# Shaping a minibinder against a LacI/GalR-like sensor domain

The target was a transcriptional regulator LacI/GalR-like sensor domain-containing protein from Pseudoroseomonas oryzae. Its binding site combined a largely nonpolar helix face with neighbouring strands and loops bearing aromatic and polar groups.

Target sequence: MVLTGDAHLPQSITLLRQARLPVVESWIFSAPIIDMAVGFDLGAAAFAMGRHLIARGYRHIGYAGYAPAENSRFLERQQGFQRALREARLSDDLLFHAEERSGFRGGRLALEALRMREPRLDAIFCSTDVFAAGLIFECQRHGIRVPVDLAVAGYGDFEIAAEIVPRLSTVRTRGYEIGQAAARLILDRAEGREAPARYDVGHELVLRESS

Starting binder, 63 residues: MSEKEALVQALVVLQMELLQYIDGGKYNEEKFKEIKEELEHMTLEEAIEEFGYVHDLYQQYAQ

In silico complex, binder last:
């Protein structure tokens, strides 16, 4: 049985425990697990993007994402990014949180809020490519040049990241590899072979013109 | 349970979860049986590939 790291139906969890089936939770790595997990270190991925922005010379770096209160994965991304800033002795408190899933509008609102708080803003890391795309669109409406006036980085390597202008620097997640690894863990358990409790497929930075 | 049966059952559950995100969250037992019948004819390698494909599609809902 494979469960995603989000919203599990309570009856599905009960049935799994009663059936004593192999369980793989996908898209998690550091959280408490039911049986087995396949994912990657979300904090390390966000930390690596933070290090990239710092290495490019940006010094007034904001974060835009959904509120972390009910989703540990958003919190892990934010904390990993903040750790990169703290290690470089930069301010790590320039944060924007959307209260609702707002898509592109969330990116527009993030630009407005973060620029108001820090006129020297020179880069923003977005916890999803959708926010980053909305932010780039708003920059275009105001004649803000990306990356010259403001660098933008995203997360997910969604299709829009390769097509938007400028093309978006982002974190490529390995969803295909996660799915194949989850299937192989189920096979190993069904055949009585050893299977690791946690499997890390890694991540990749995809650096493009937006940063 | 055989290794193939375990993978097919897990794959059917994943596809039903994805349909819930797309179609507004309603479980349909007849749809479950239809999906299961379609997937039972896969080889092990086809099922592993389908796990990869479904996770690649699902990532925008899982993140």
């Amino acid at each position: 049985m494979v469960l995603t790291g989000d919203a599990h139906l309570p009856q599905s969890i009960t049935l799994l425990r009663q059936a004593r089936l192999p369980v793989v939770e996908s898209w998690i790595f550091s959280a408490p697990i039911i049986d087995m997990a396949v994912g990657f270190d979300l904090g390390a991925a966000a930390f690596a993007m933070g290090r990239h922005l710092i290495a490019r010379g940006y010094r007034h770096i904001g974060y835009a994402g959904y509120a972390p209160a009910e989703n540990s994965r958003f919190l892990e991304r934010q904390q990993g990014f903040q750790r990169a800033l703290r290690e470089a002795r930069l301010s790590d408190d320039l944060l924007f949180h959307a209260e609702e899933r707002s898509g592109f509008r969330g990116g527009r609102l993030a630009l407005e809020a973060l620029r108001m708080r820090e006129p020297r803003l020179d880069a923003i890391f977005c916890s999803t490519d959708v926010f980053a795309a909305g932010l780039i669109f708003e920059c275009q409406r105001h004649g803000i040049r990306v990356p010259v006036d403001l660098a933008v980085a995203g997360y997910g390597d969604f299709e829009i990241a390769a097509e938007i202008v400028p093309r978006l620097s982002t974190v490529r997640t390995r969803g295909y590899e996660i799915g194949q690894a989850a299937a192989r863990l189920i096979l190993d358990r069904a055949e009585g072979r050893e299977a690791p409790a946690r499997y890390d497929v890694g991540h990749e930075l995809v650096l493009r013109e937006s940063s | 349970m055989s290794e193939k049966e375990a993978l097919v059952q897990a794959l059917v559950v994943l596809q039903m979860e994805l349909l819930q995100y797309i179609d507004g969250g309603k479980y349909n037992e007849e749809k479950f049986k239809e999906i299961k019948e379609e997937l039972e004819h896969m080889t092990l390698e086809e099922a592993i590939e389908e796990f990869g494909y479904v996770h690649d599609l699902y990532q925008q809902y899982a993140q």

All structures and binding outcomes here were predicted by computation, and none came from an assay.

Initially, binder L7 in helix 1 and I48 and F51 in helix 3 lay against the target helix around A183, while the binder's C-terminal end reached target W27 and T173. Each candidate added mutations to the best design so far, and they were carried forward only if it improved.

## Candidate 1: A10I and E49M

The A10I/E49M variant was predicted to engage the target less strongly than the starting design. Binder A10 had rested against target M1, and binder E49 had hydrogen-bonded to target Y176. The variant could not be placed reliably on the target, so its contacts offered no explanation.

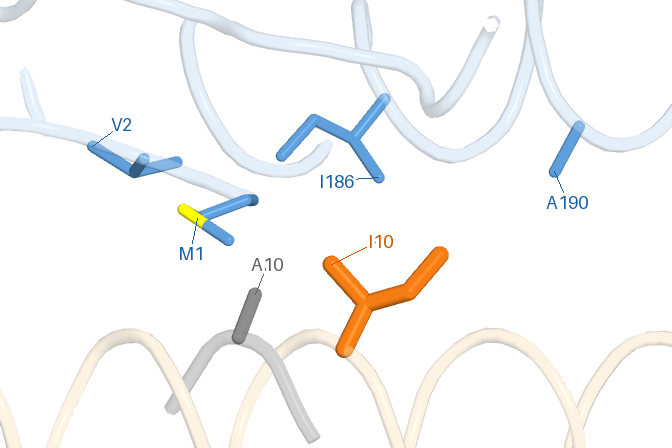
A10I near target M1, V2 and I186, with the old side chain gray, the new one orange and target residues blue. The close-ups each come from a single predicted structure, whose polar contacts are dashed; the text follows the consensus of the predictions, so the two can differ.

## Candidate 2: Q63N

The binder with Q63N was expected to bind about as avidly as the starting design. The shorter amide stayed against target W27 and hydrogen-bonded to target R73 instead of T173, apparently an even exchange.

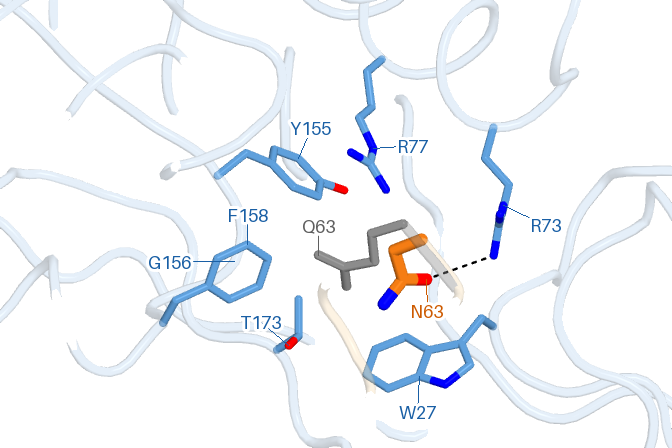
Q63N among target W27, R73 and T173.

## Candidate 3: Y53E

Y53E left the binder's predicted affinity essentially unaltered. Both tyrosine and glutamate only grazed target Y176, suggesting that the ring had contributed little.

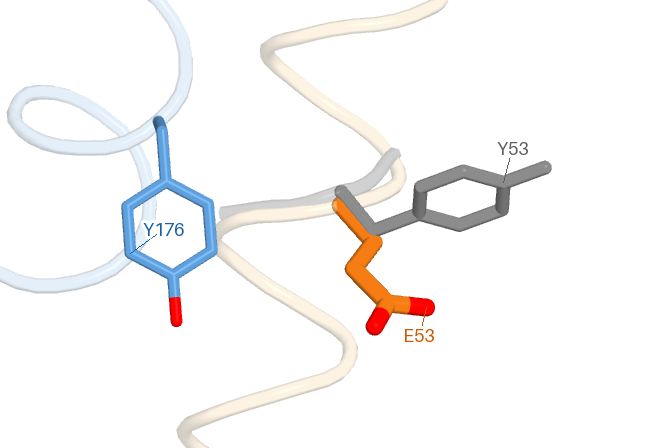
Y53E beside target Y176.

## Candidate 4: N28D and A62M

The N28D/A62M variant engaged the target more strongly in the predictions and became the best design so far. Binder M62 kept alanine's contact with target W27 and its backbone hydrogen bond to R73, while the longer, flexible side chain also reached target T4. Binder loop position 28 had no lasting contact either way, making A62M the likelier contributor, though neither mutation was tested alone.

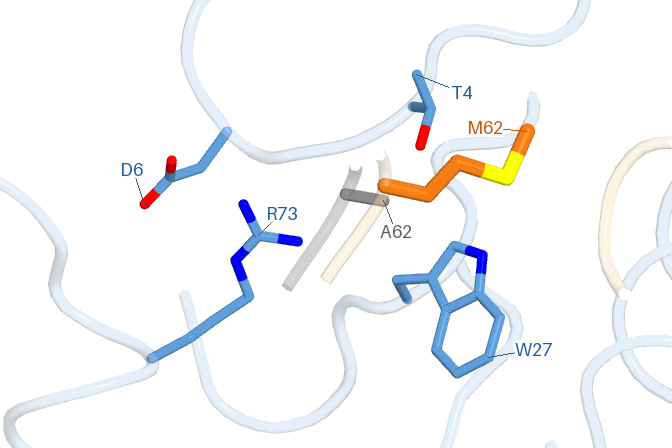
A62M with target T4, W27 and R73.

## Candidate 5: Y21H

With Y21H, the binder was expected to bind about as avidly as the best design so far. The tyrosine had merely brushed target R101, and histidine found no stable partner, so little seemed to be at stake.

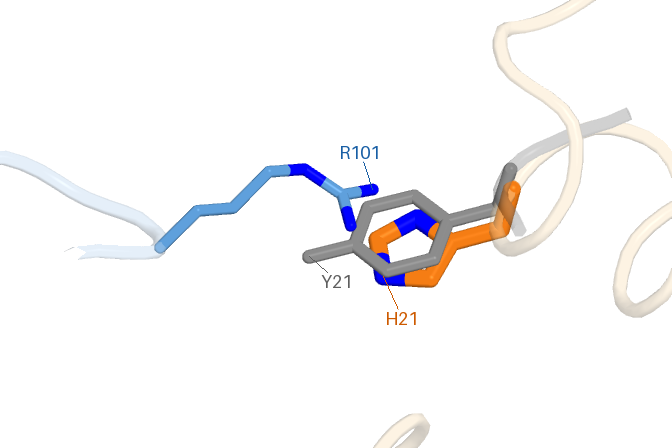
Y21H near target R101.

## Candidate 6: E3Q and I48V

Together, E3Q and I48V did not appreciably alter predicted affinity. Binder E3 had placed a negative charge near target E191, and glutamine replaced that pairing with a hydrogen bond. Meanwhile, the smaller binder V48 kept target Q180 and A183 but lost L187. A gain and a loss may have cancelled.

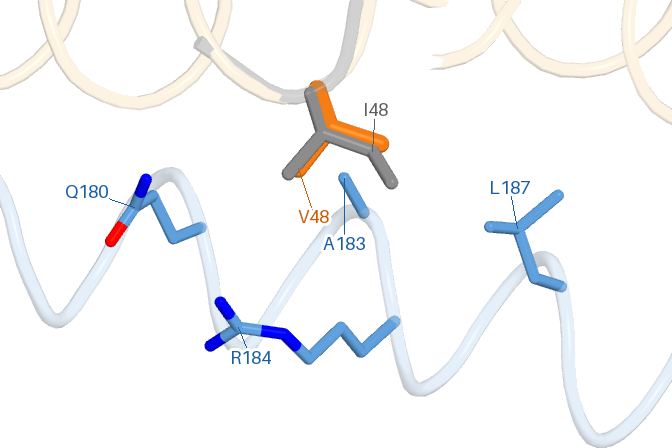
I48V with target Q180, A183 and L187.

## Candidate 7: A10F and F51I

The A10F/F51I variant was modelled as engaging the target less strongly than the best design so far. Binder F10 met target A182 and I186 instead of M1, while binder I51 lost the former ring's contact with target V2. Adding a ring at one position apparently failed to replace the ring removed from the other.

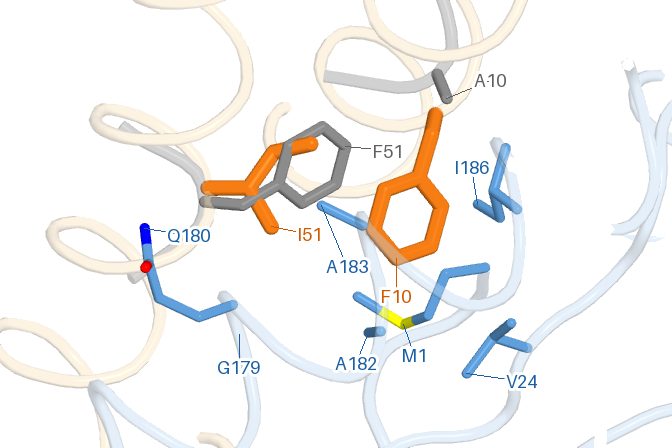
F51I and A10F with target M1, A182, A183 and I186.

## Candidate 8: A10W, D56L and M62Y

The binder with A10W, D56L and M62Y was expected to bind less avidly than the best design so far. Binder W10 reached beyond target M1 to residues including V2, L21 and I186. Binder L56 stayed against target Y176, while binder Y62 gained a hydrogen bond to target T4 but lost W27. Broader contact was not enough, perhaps because the bulky rings fitted poorly.

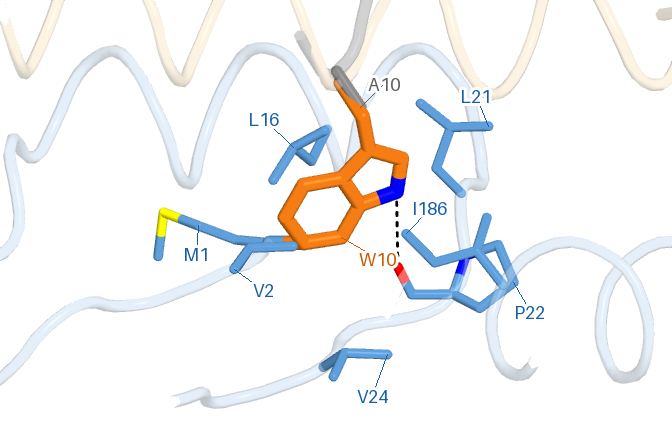
A10W among target M1, V2, L21 and I186.

## Candidate 9: L7R, L44M and E49D

The combination of L7R, L44M and E49D decreased predicted affinity. Binder R7 formed a salt bridge with target E191 but gave up leucine's packing against A183 and I186, and the binder shifted on the target. Binder M44 still touched target L187, and binder D49 retained hydrogen bonds to target Y176 and Q180. Putting a charge into a nonpolar contact was a plausible cause of the decline.

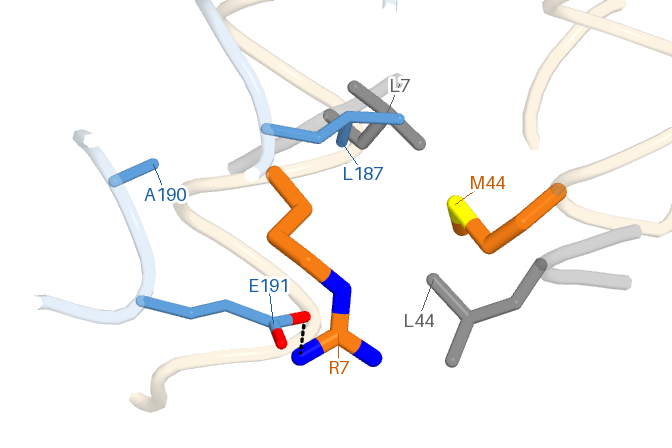
L7R and L44M near target L187 and E191, with the old binder overlaid on the new pose.

## Candidate 10: L14V, E49I and D56E

The L14V/E49I/D56E variant was predicted to engage the target less strongly than the best design so far. Binder V14 settled against target V2, and binder E56 remained on target Y176. The side chain of binder I49 could not reproduce glutamate's hydrogen bonds to target Y176 and Q180, which may have contributed.

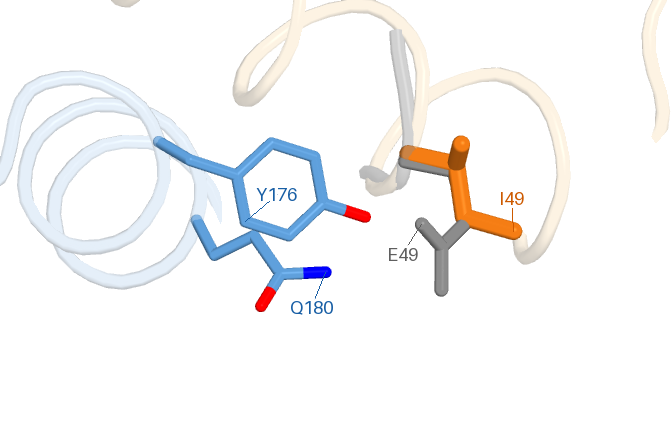
E49I beside target Y176 and Q180.

## Candidate 11: E3A

The binder with E3A was expected to bind more avidly than the best design so far, and replaced it. Alanine lost contact with target L187 but still touched E191, now without a like charge. Relief of repulsion was the likely benefit. Glutamine had also removed that charge in candidate 6, where I48V may have masked a gain.

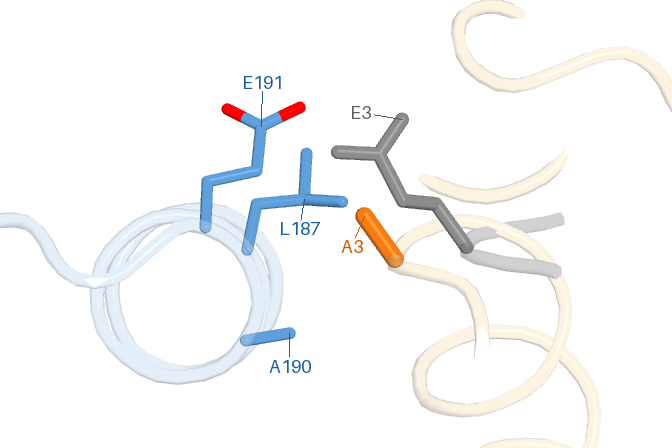
E3A near target L187, A190 and E191.

## Candidate 12: Y58L

Y58L made little difference to predicted affinity and was not kept. Binder Y58 had no persistent target contact by this stage, whereas leucine touched target T4. Other contacts came and went, including the loss of binder Q63's packing on target W27, with no evident net benefit.

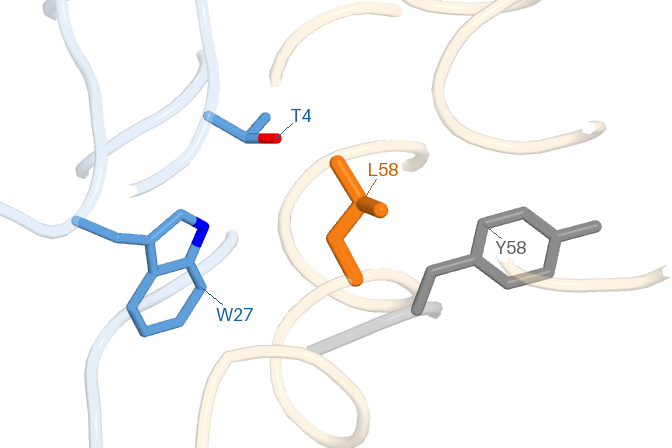
Y58L with target T4 and W27.

## Candidate 13: A6I, Y58L and Q59D

The A6I/Y58L/Q59D variant was computed to engage the target more strongly than the best design so far, and all three mutations were carried forward. Binder I6 lay against target P22 and A190, where alanine had only skimmed A190. Binder L58 met target W27. Binder D59 kept glutamine's hydrogen bond to target T173 and lost F158, but added a hydrogen bond to W27, whose indole NH suits a carboxylate. Since Y58L alone had been neutral, the gain probably required A6I, Q59D or both.

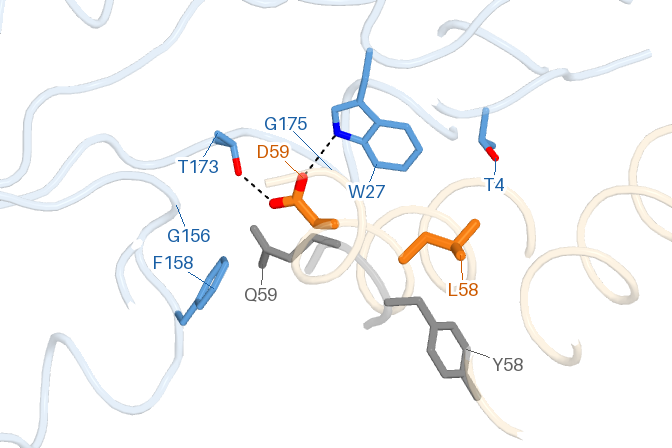
Q59D and Y58L with target W27, F158 and T173.

## Candidate 14: A10G, E49G and F51W

With A10G, E49G and F51W, the binder was expected to bind about as avidly as the best design so far. The glycines gave up most contact with target M1 and the hydrogen bond to target Y176. Binder W51 extended onto target V24 and A182, possibly compensating through its larger nonpolar surface.

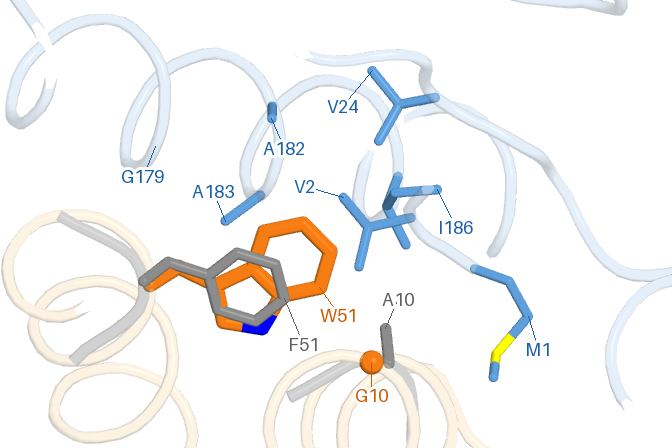
F51W and A10G with target M1, V24 and A182.

## Candidate 15: L7F, E45L and E49F

L7F, E45L and E49F together sharply decreased predicted affinity. Binder F7 touched target A183, I186 and L187, as leucine had, and binder position 45 still lacked a steady partner. Binder F49 lost the hydrogen bond to target Y176, while binder I48 lost target R184 and L187. The ring at position 7 may have crowded the helices, but these contacts did not fully explain so large a drop.

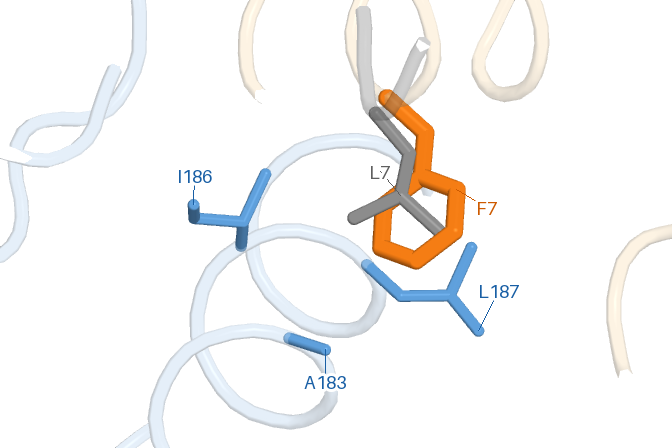
L7F against target A183, I186 and L187.

## Candidate 16: A47L and Q63W

The A47L/Q63W variant was predicted to engage the target more strongly and became the best design so far. Binder Q63 had by then been contacting target R77, F158 and T173. Tryptophan lost the hydrogen bonds to R77 but kept that packing, added target W27, F40, L42, R73 and Y155, and hydrogen-bonded to T173 and, through its backbone, T128. Filling this aromatic-rich pocket probably drove the gain, since binder position 47 made no sustained contact, although Q63W was not tested alone.

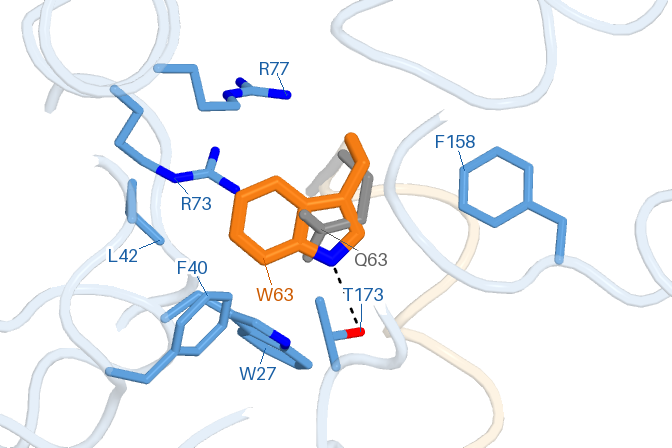
Q63W among target W27, F40, L42, R73 and F158.

## Candidate 17: M62F

The binder with M62F was expected to bind less avidly than the best design so far. Phenylalanine lay against target W27 and R73 but lost both the T4 contact and the backbone hydrogen bond to R73. A rigid ring seemed to suit this spot less well than flexible methionine, consistent with M62Y in candidate 8.

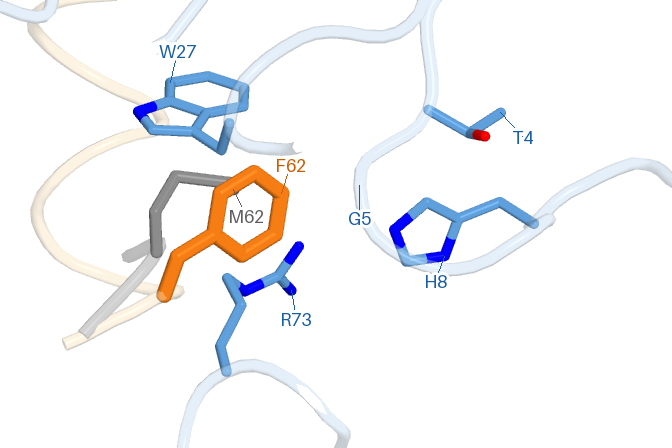
M62F with target T4, W27 and R73.

## The final design

Candidate 16 was the overall best, with far better predicted binding than the start. It carried E3A, A6I, N28D, A47L, Y58L, Q59D, A62M and Q63W.

Final sequence: MSAKEILVQALVVLQMELLQYIDGGKYDEEKFKEIKEELEHMTLEELIEEFGYVHDLLDQYMW

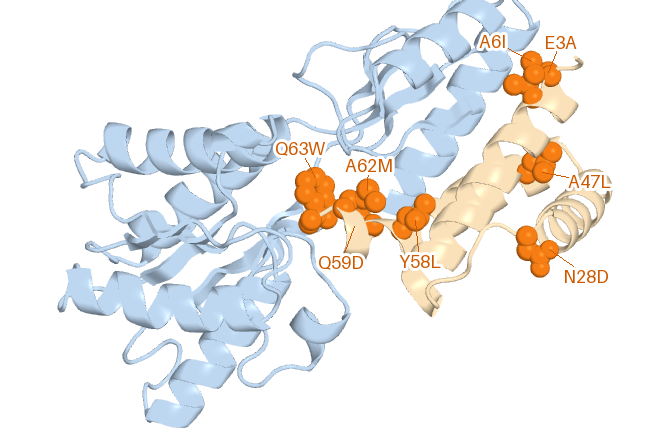
The whole final complex, with the target pale blue, the binder pale orange and side chains that differ from the start as orange spheres.

## What this target wants from a binder

The predictions favored close packing around target W27: tryptophan at binder position 63 for the aromatic pocket, flexible methionine at 62, and aspartate at 59 to hydrogen-bond with target W27 and T173. Binder H55, never varied, also touched target W27 and hydrogen-bonded to S26.

Along the target's helix face and adjoining residues, they favored aliphatic side chains at binder positions 6, 7 and 48, an aromatic ring at 51 and a small residue at 10. Binder position 3 did best small and uncharged beside target E191. Glutamate was the safest choice at binder position 49, facing target Y176, although glycine was tolerated in one combination.

The predictions argued against a negative charge at binder position 3, arginine or phenylalanine at 7, bulk at 10, large nonpolar residues at 49 and aromatic rings at 62. Of these preferences, only those at 3 and 62 had support from single mutations, and the rest were inferred from combinations.